# Designing a minibinder against a DUF3303 protein

The target is a DUF3303 domain-containing protein from Actinomycetes, and the sequence used may cover just one domain.

Target sequence: MPLFMVIEHYVHGARVVYERFAAQGRMLPDGVSFIDSWIVDEPEPRTCYQLMRAPDREALDLWISRWSDVMDVECFPVIDSATAQSRRSPASAGDA

The starting binder, 78 residues long: LEEALRPTQDEMESLRFIMRQLEIYLEFVAENGPEHEDELMFSFEDIVEMFIRFLANFVQGAAERLAEALRRQRQQQQ

Structure prediction before any mutation:
Amino acid sequence: MPLFMVIEHYVHGARVVYERFAAQGRMLPDGVSFIDSWIVDEPEPRTCYQLMRAPDREALDLWISRWSDVMDVECFPVIDSATAQSRRSPASAGDA
Amino acid sequence: LEEALRPTQDEMESLRFIMRQLEIYLEFVAENGPEHEDELMFSFEDIVEMFIRFLANFVQGAAERLAEALRRQRQQQQ
Repeated sequence: MPLFMVIEHYVHGARVVYERFAAQGRMLPDGVSFIDSWIVDEPEPRTCYQLMRAPDREALDLWISRWSDVMDVECFPVIDSATAQSRRSPASAGDA
Repeated sequence: LEEALRPTQDEMESLRFIMRQLEIYLEFVAENGPEHEDELMFSFEDIVEMFIRFLANFVQGAAERLAEALRRQRQQQQ
């Protein structure tokens, strides 16, 4: 199942985000899961990098819509380093 | 019926988050004293409000789940 990096910008502050989280959890739709997250190390939490699993971008967009009033969100698909390393260049494969 | 009282995944995550905020608060106060709590994002009062709000949401959610379960049970018996 595809992985996405989600970048959350707390444009209205982290407090309102955390209060909603405390009240309602992550509100994940079916098929969307949370894996882990990391906050940019600043005096105030402003930017969160969040690793999520979803069947496609449309499912992830449903989740994003539940949060878009309190944060700006960017996302893009990712793979782990092992998967990236297992891929071979066509030129390299042809040299054998 | 007991299943209606089980927390959902979202409710479990909310509770874990609130418990973590309480943990952070208590560790900070133990080390620095309560008079410095303004250095934390969430004060004791904020954390208490989080628990109260969580309980209200949980009770409402449990009531809705119970009502749905009883409605389904009644329909299956007809």

The site centers on a target helix carrying Arg15, Tyr18, Glu19, Phe21, Ala22 and Ala23, and on the following loop, with Gly25, Arg26 and Met27. The binder meets it with two helices and their connecting loop. All structures and binding effects here are model predictions, so experiments might show something different.

## The first helix and the target's loop

Do the binder changes Asp10Glu and Ile18Met bring a gain, a loss or no change? A predicted loss. Asp10 hydrogen-bonds to the backbone of the target's Arg26 and Met27, while Ile18 touches its Ala22. The mutant cannot be placed confidently, and either change could be responsible.

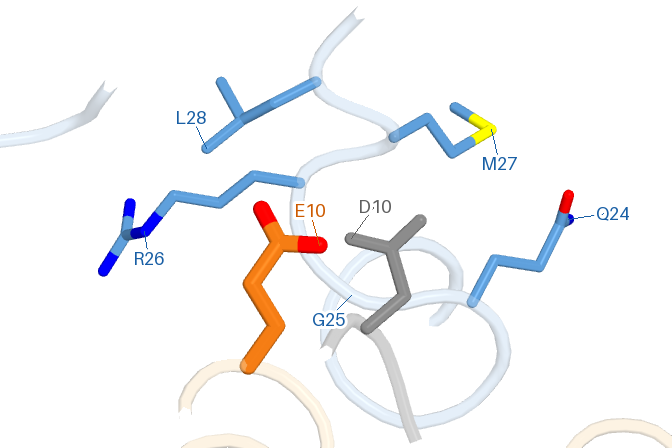
Asp10Glu beside the target's Gly25, Arg26 and Met27, with the old side chain gray, the new one orange and target residues blue. Throughout, dashed lines are the polar contacts of just the one model drawn; the text follows the consensus of the predictions, so the two can differ.

Does Glu13Lys help or harm binding? It harms it badly, the model predicts. The binder's Glu13 lies against the target's Phe21 and forms a salt bridge with Arg26. No reliable pose emerges with lysine, which would plausibly repel that arginine.

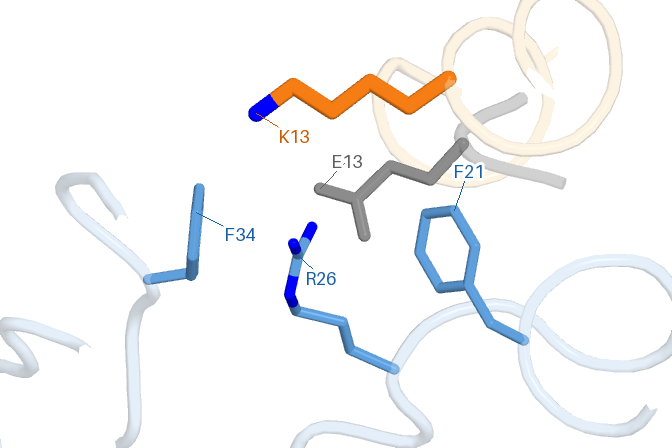
Glu13Lys with the target's Phe21, Arg26 and Phe34.

Should we consider Ser14Ile a downgrade from the best design so far? No, a predicted upgrade, and it is kept. Serine hydrogen-bonds to the target's backbone at Phe21, Ala22 and Gly25. Isoleucine gives up those bonds and rests on Ala22 and Gly25, whose small size probably leaves room for a nonpolar side chain to cover them. Elsewhere on the binder, Arg53 now reaches the target's Ala23, and Ile18 leaves Ala22.

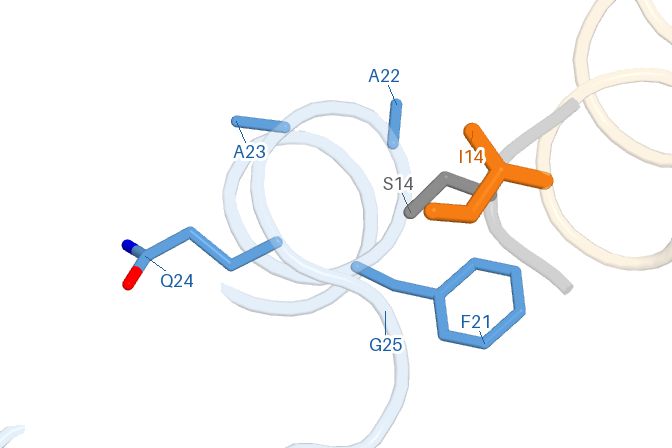
Ser14Ile along the target's Phe21 through Gly25.

## The connecting loop and the target's helix

Is the mutant with Glu13Ser and Phe42Tyr going to bind worse? Yes, far worse, by prediction. Serine cannot keep the salt bridge to the target's Arg26, and tyrosine adds a hydroxyl to a ring that sits against the target's Arg15, Tyr18 and Glu19. With the pose uncertain, we cannot divide the blame.

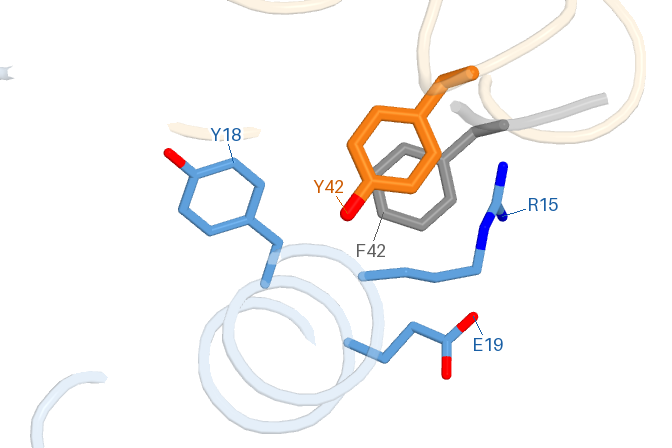
Phe42Tyr with the target's Arg15, Tyr18 and Glu19.

Are Ile14Val and Met41Asp together an improvement or a regression? A large computed regression, with no dependable pose. The binder's Met41 lies across the target's Ala14, Arg15, Tyr18 and Pro45. Aspartate is short and charged, and valine trims the side chain over Ala22, so both may sacrifice nonpolar contact.

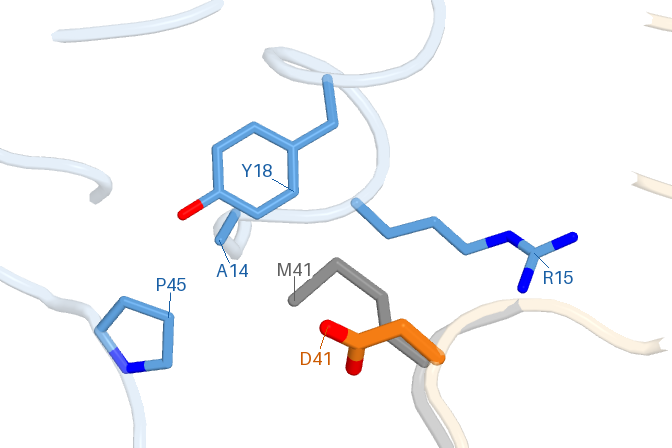
Met41Asp with the target's Ala14, Arg15, Tyr18 and Pro45.

Which way does Phe17Gln shift affinity? Downward, in the prediction. The binder's Phe17 spans the target's Tyr18, Phe21 and Ala22, but glutamine reaches only Phe21. The binder's Asn57 also loses its hydrogen bond to the backbone of Ala23. A flexible amide seems a poor substitute for a broad ring on this aromatic patch.

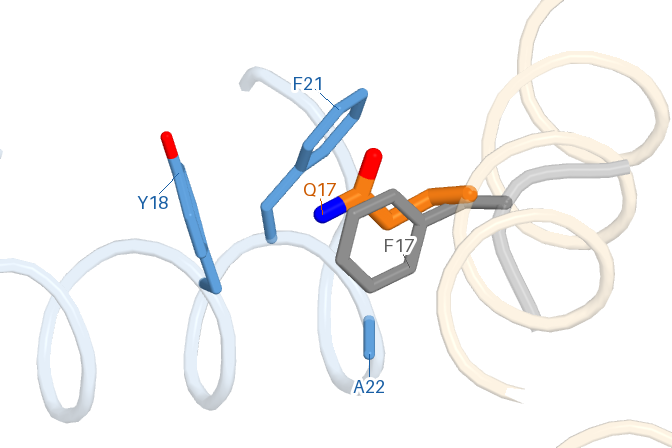
Phe17Gln with the target's Tyr18, Phe21 and Ala22.

Gain, loss or no change from Phe42Asn? A large predicted loss, and the model no longer settles on a pose. Because this change comes alone, it points directly to position 42. Small, polar asparagine presumably cannot cover the target's Tyr18 and the hydrocarbon stems of Arg15 and Glu19 as phenylalanine does.

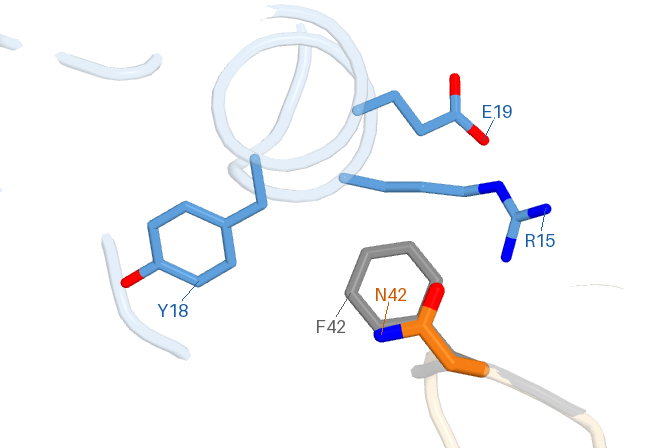
Phe42Asn, overlaid on the earlier design's pose, with the target's Arg15, Tyr18 and Glu19.

## Around the target's Tyr18, Phe21 and Arg26

Will Glu13Leu with Phe17Lys help or harm? Severe harm is predicted, and the binder's placement becomes unclear. Leucine removes the charge that pairs with the target's Arg26, while lysine brings a charge to the nonpolar patch around Phe21. Either could be costly.

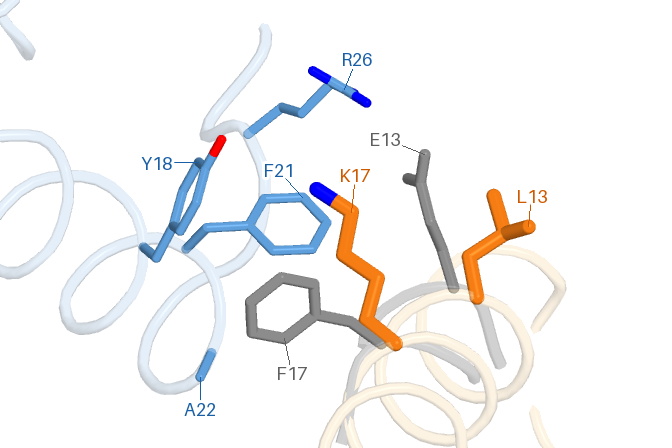
Glu13Leu and Phe17Lys, overlaid on the earlier pose, with the target's Tyr18, Phe21, Ala22 and Arg26.

Would Ile14Trp with Met50Pro count as a downgrade? Yes, a steep one in the model, which finds no trustworthy pose. Both original side chains touch the target's Ala22. Tryptophan may be too bulky there, and proline may disrupt the binder's second helix, since it lacks the backbone hydrogen that helices use for bonding.

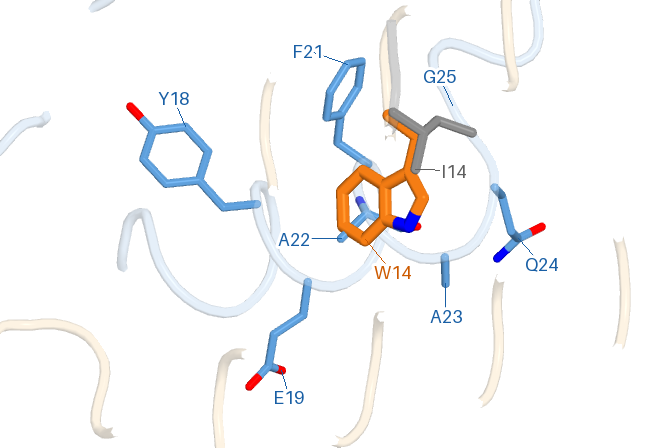
Ile14Trp, overlaid on the earlier pose, with the target's Tyr18, Glu19 and Phe21 through Gly25.

Will the mutant carrying Ala4Leu and Glu13Asp bind worse? No, it is expected to bind better, and both changes carry forward. Position 4 has no lasting target contact before or after. Asp13 leaves the target's Phe21 but keeps the salt bridge and lies against Arg26, and the binder's Asp10 now forms a salt bridge with that arginine too. The shorter acid may let both carboxylates share it, although we cannot exclude a contribution from Leu4.

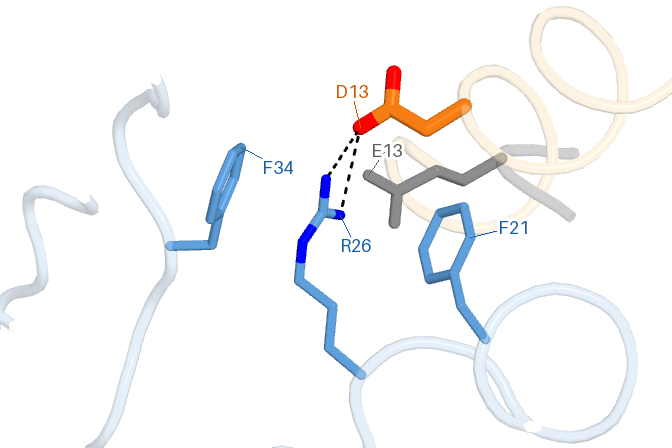
Glu13Asp with the target's Phe21, Arg26 and Phe34.

Is Met41Tyr with Phe42Trp an improvement or a regression? A major predicted regression. These neighbors in the binder's loop both lean on the target's Arg15 and Tyr18. Enlarging them together may crowd that surface, though no pose is firm enough to show it.

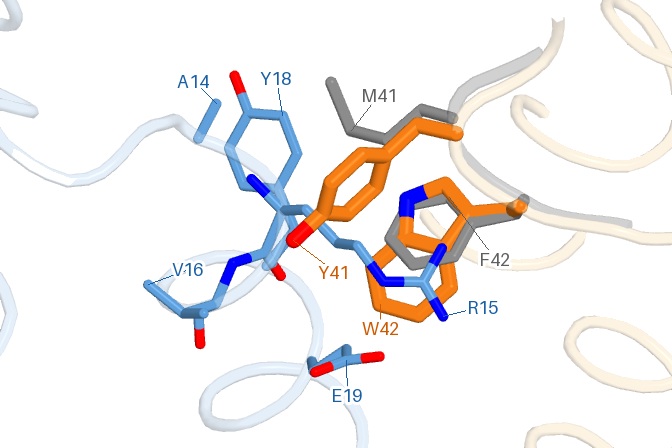
Met41Tyr and Phe42Trp, overlaid on the earlier pose, with the target's Ala14, Arg15, Val16, Tyr18 and Glu19.

In which direction do Phe17Tyr and Phe42Ile move affinity? Sharply downward, the model suggests, leaving the binding arrangement in doubt. Both phenylalanines touch the target's Tyr18. One gains a hydroxyl that may be awkward to bury, and the other trades its flat ring for a branched chain. Their effects cannot be separated here.

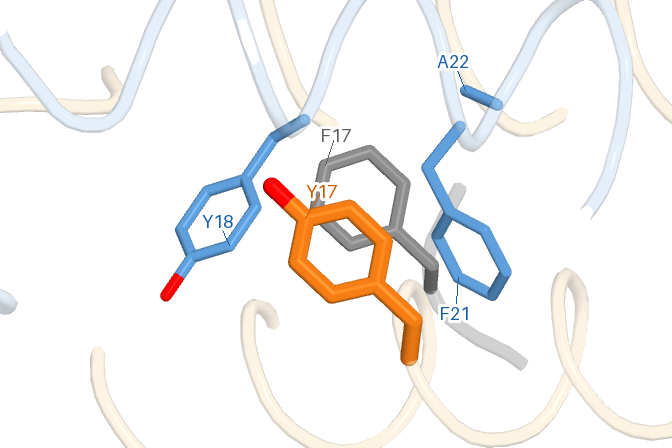
Phe17Tyr with the target's Tyr18, Phe21 and Ala22.

What comes of Ile14Leu with Phe17Ser: gain, loss or no change? A heavy computed loss, without a convincing pose. By now the binder's Ile14 touches the target's Phe21 as well as Ala22 and Gly25. Leucine reshapes that contact, and serine removes the adjacent ring. Phe17Gln makes the missing ring a reasonable suspect, but leucine is not cleared.

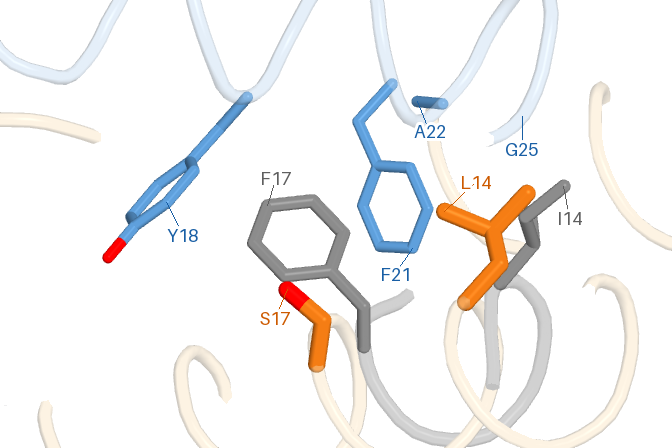
Ile14Leu and Phe17Ser with the target's Tyr18, Phe21, Ala22 and Gly25.

## The second helix and the target's Ala23

Do Arg53Asn and Gly61Arg help or harm? They help, by prediction, and both join the best design so far. Where Arg53 rests against the target's Ala23, asparagine hydrogen-bonds to its backbone. Arg61, like the glycine before it, makes no consistent target contact, though it could steady the binder's helix. The gain may come from either change or both.

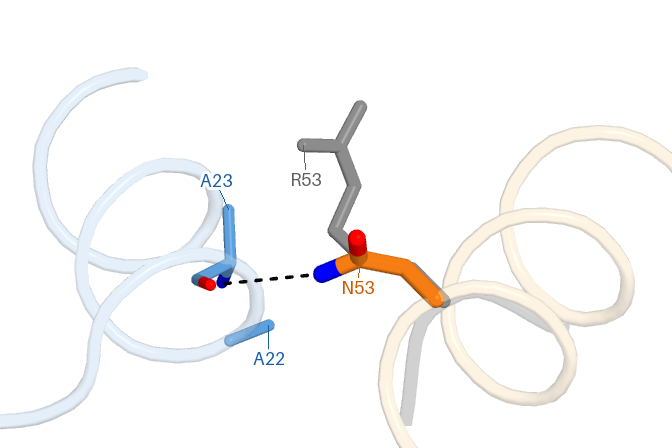
Arg53Asn with the target's Ala22 and Ala23.

## Around the target's two arginines

Is Met41Glu a step down from the best design so far? Yes, a predicted downgrade. Glutamate preserves the binder's backbone hydrogen bond to the target's Arg15 and still lies against that residue, but it loses Tyr18 and gains no salt bridge. Nonpolar contact appears more useful here than an opposite charge.

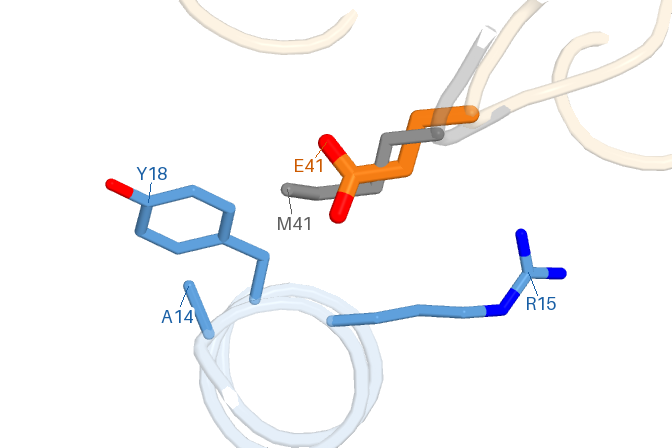
Met41Glu with the target's Ala14, Arg15 and Tyr18.

Is Asp13Ile going to weaken binding? Yes, greatly, in the prediction. Isoleucine touches the target's Phe21, and the binder's Met41 regains Ala14. But the salt bridge from position 13 disappears, and Asp10 loses its hold on Arg26 too. The added packing apparently cannot repay the loss of that charged network.

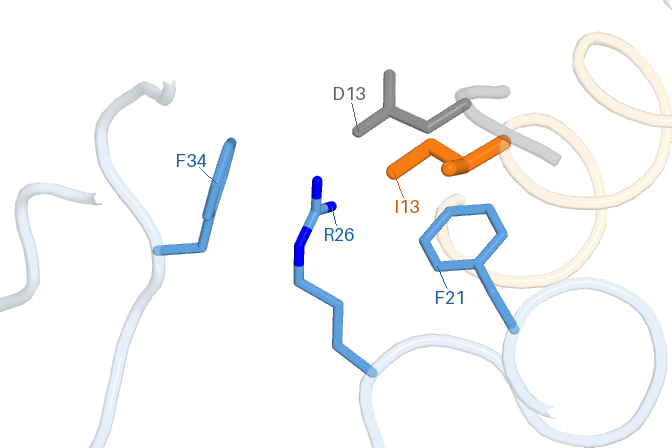
Asp13Ile with the target's Phe21, Arg26 and Phe34.

Do Asp13Val and Phe42Ile make an improvement or a regression? A large modelled regression, with the pose unresolved. Valine cannot pair with the target's Arg26, and isoleucine removes the ring beside Arg15 and Tyr18. Both echo earlier losses, but neither is isolated.

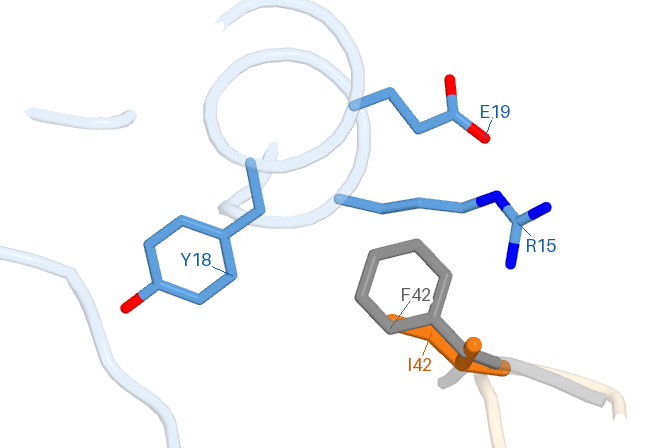
Phe42Ile, overlaid on the earlier pose, with the target's Arg15, Tyr18 and Glu19.

## What this target wants

The best design overall carries Ala4Leu, Glu13Asp, Ser14Ile, Arg53Asn and Gly61Arg. It is predicted to bind far better than the start, with a confidently modelled interface.

Final sequence: LEELLRPTQDEMDILRFIMRQLEIYLEFVAENGPEHEDELMFSFEDIVEMFINFLANFVQRAAERLAEALRRQRQQQQ

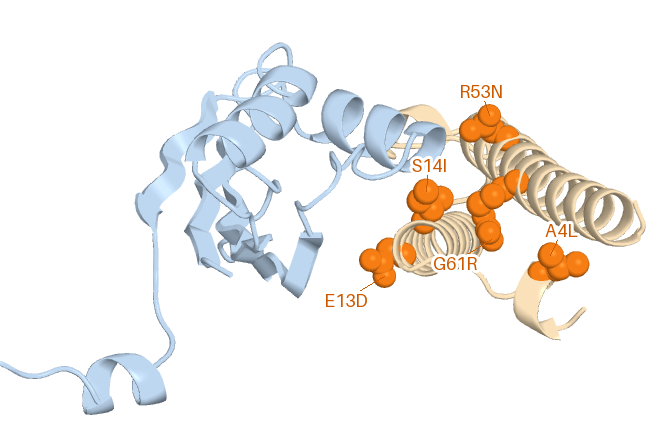
The final complex, with the target pale blue, the binder pale orange and the changed side chains as orange spheres.

The predictions favor an acid at binder position 13, with Asp13 and Asp10 sharing the target's Arg26 in the best design. Along the target's helix they favor nonpolar cover: Ile14 over Phe21, Ala22 and Gly25, phenylalanines at 17 and 42 against Tyr18, and Met41 on Arg15 and Tyr18.

Further contacts frame this core, though none is tested alone. The binder's Asp46 pairs with the target's Arg15, Met50 touches Ala22, and Asn53 and Asn57 hydrogen-bond to the backbone of Ala23.

The predictions argue most directly against losing or reversing the charge at 13, placing a polar amide at 17 or 42, and putting an acid at 41. Bulkier rings at the interface and proline in the second helix also fare poorly, but only in paired changes, so those warnings are less certain.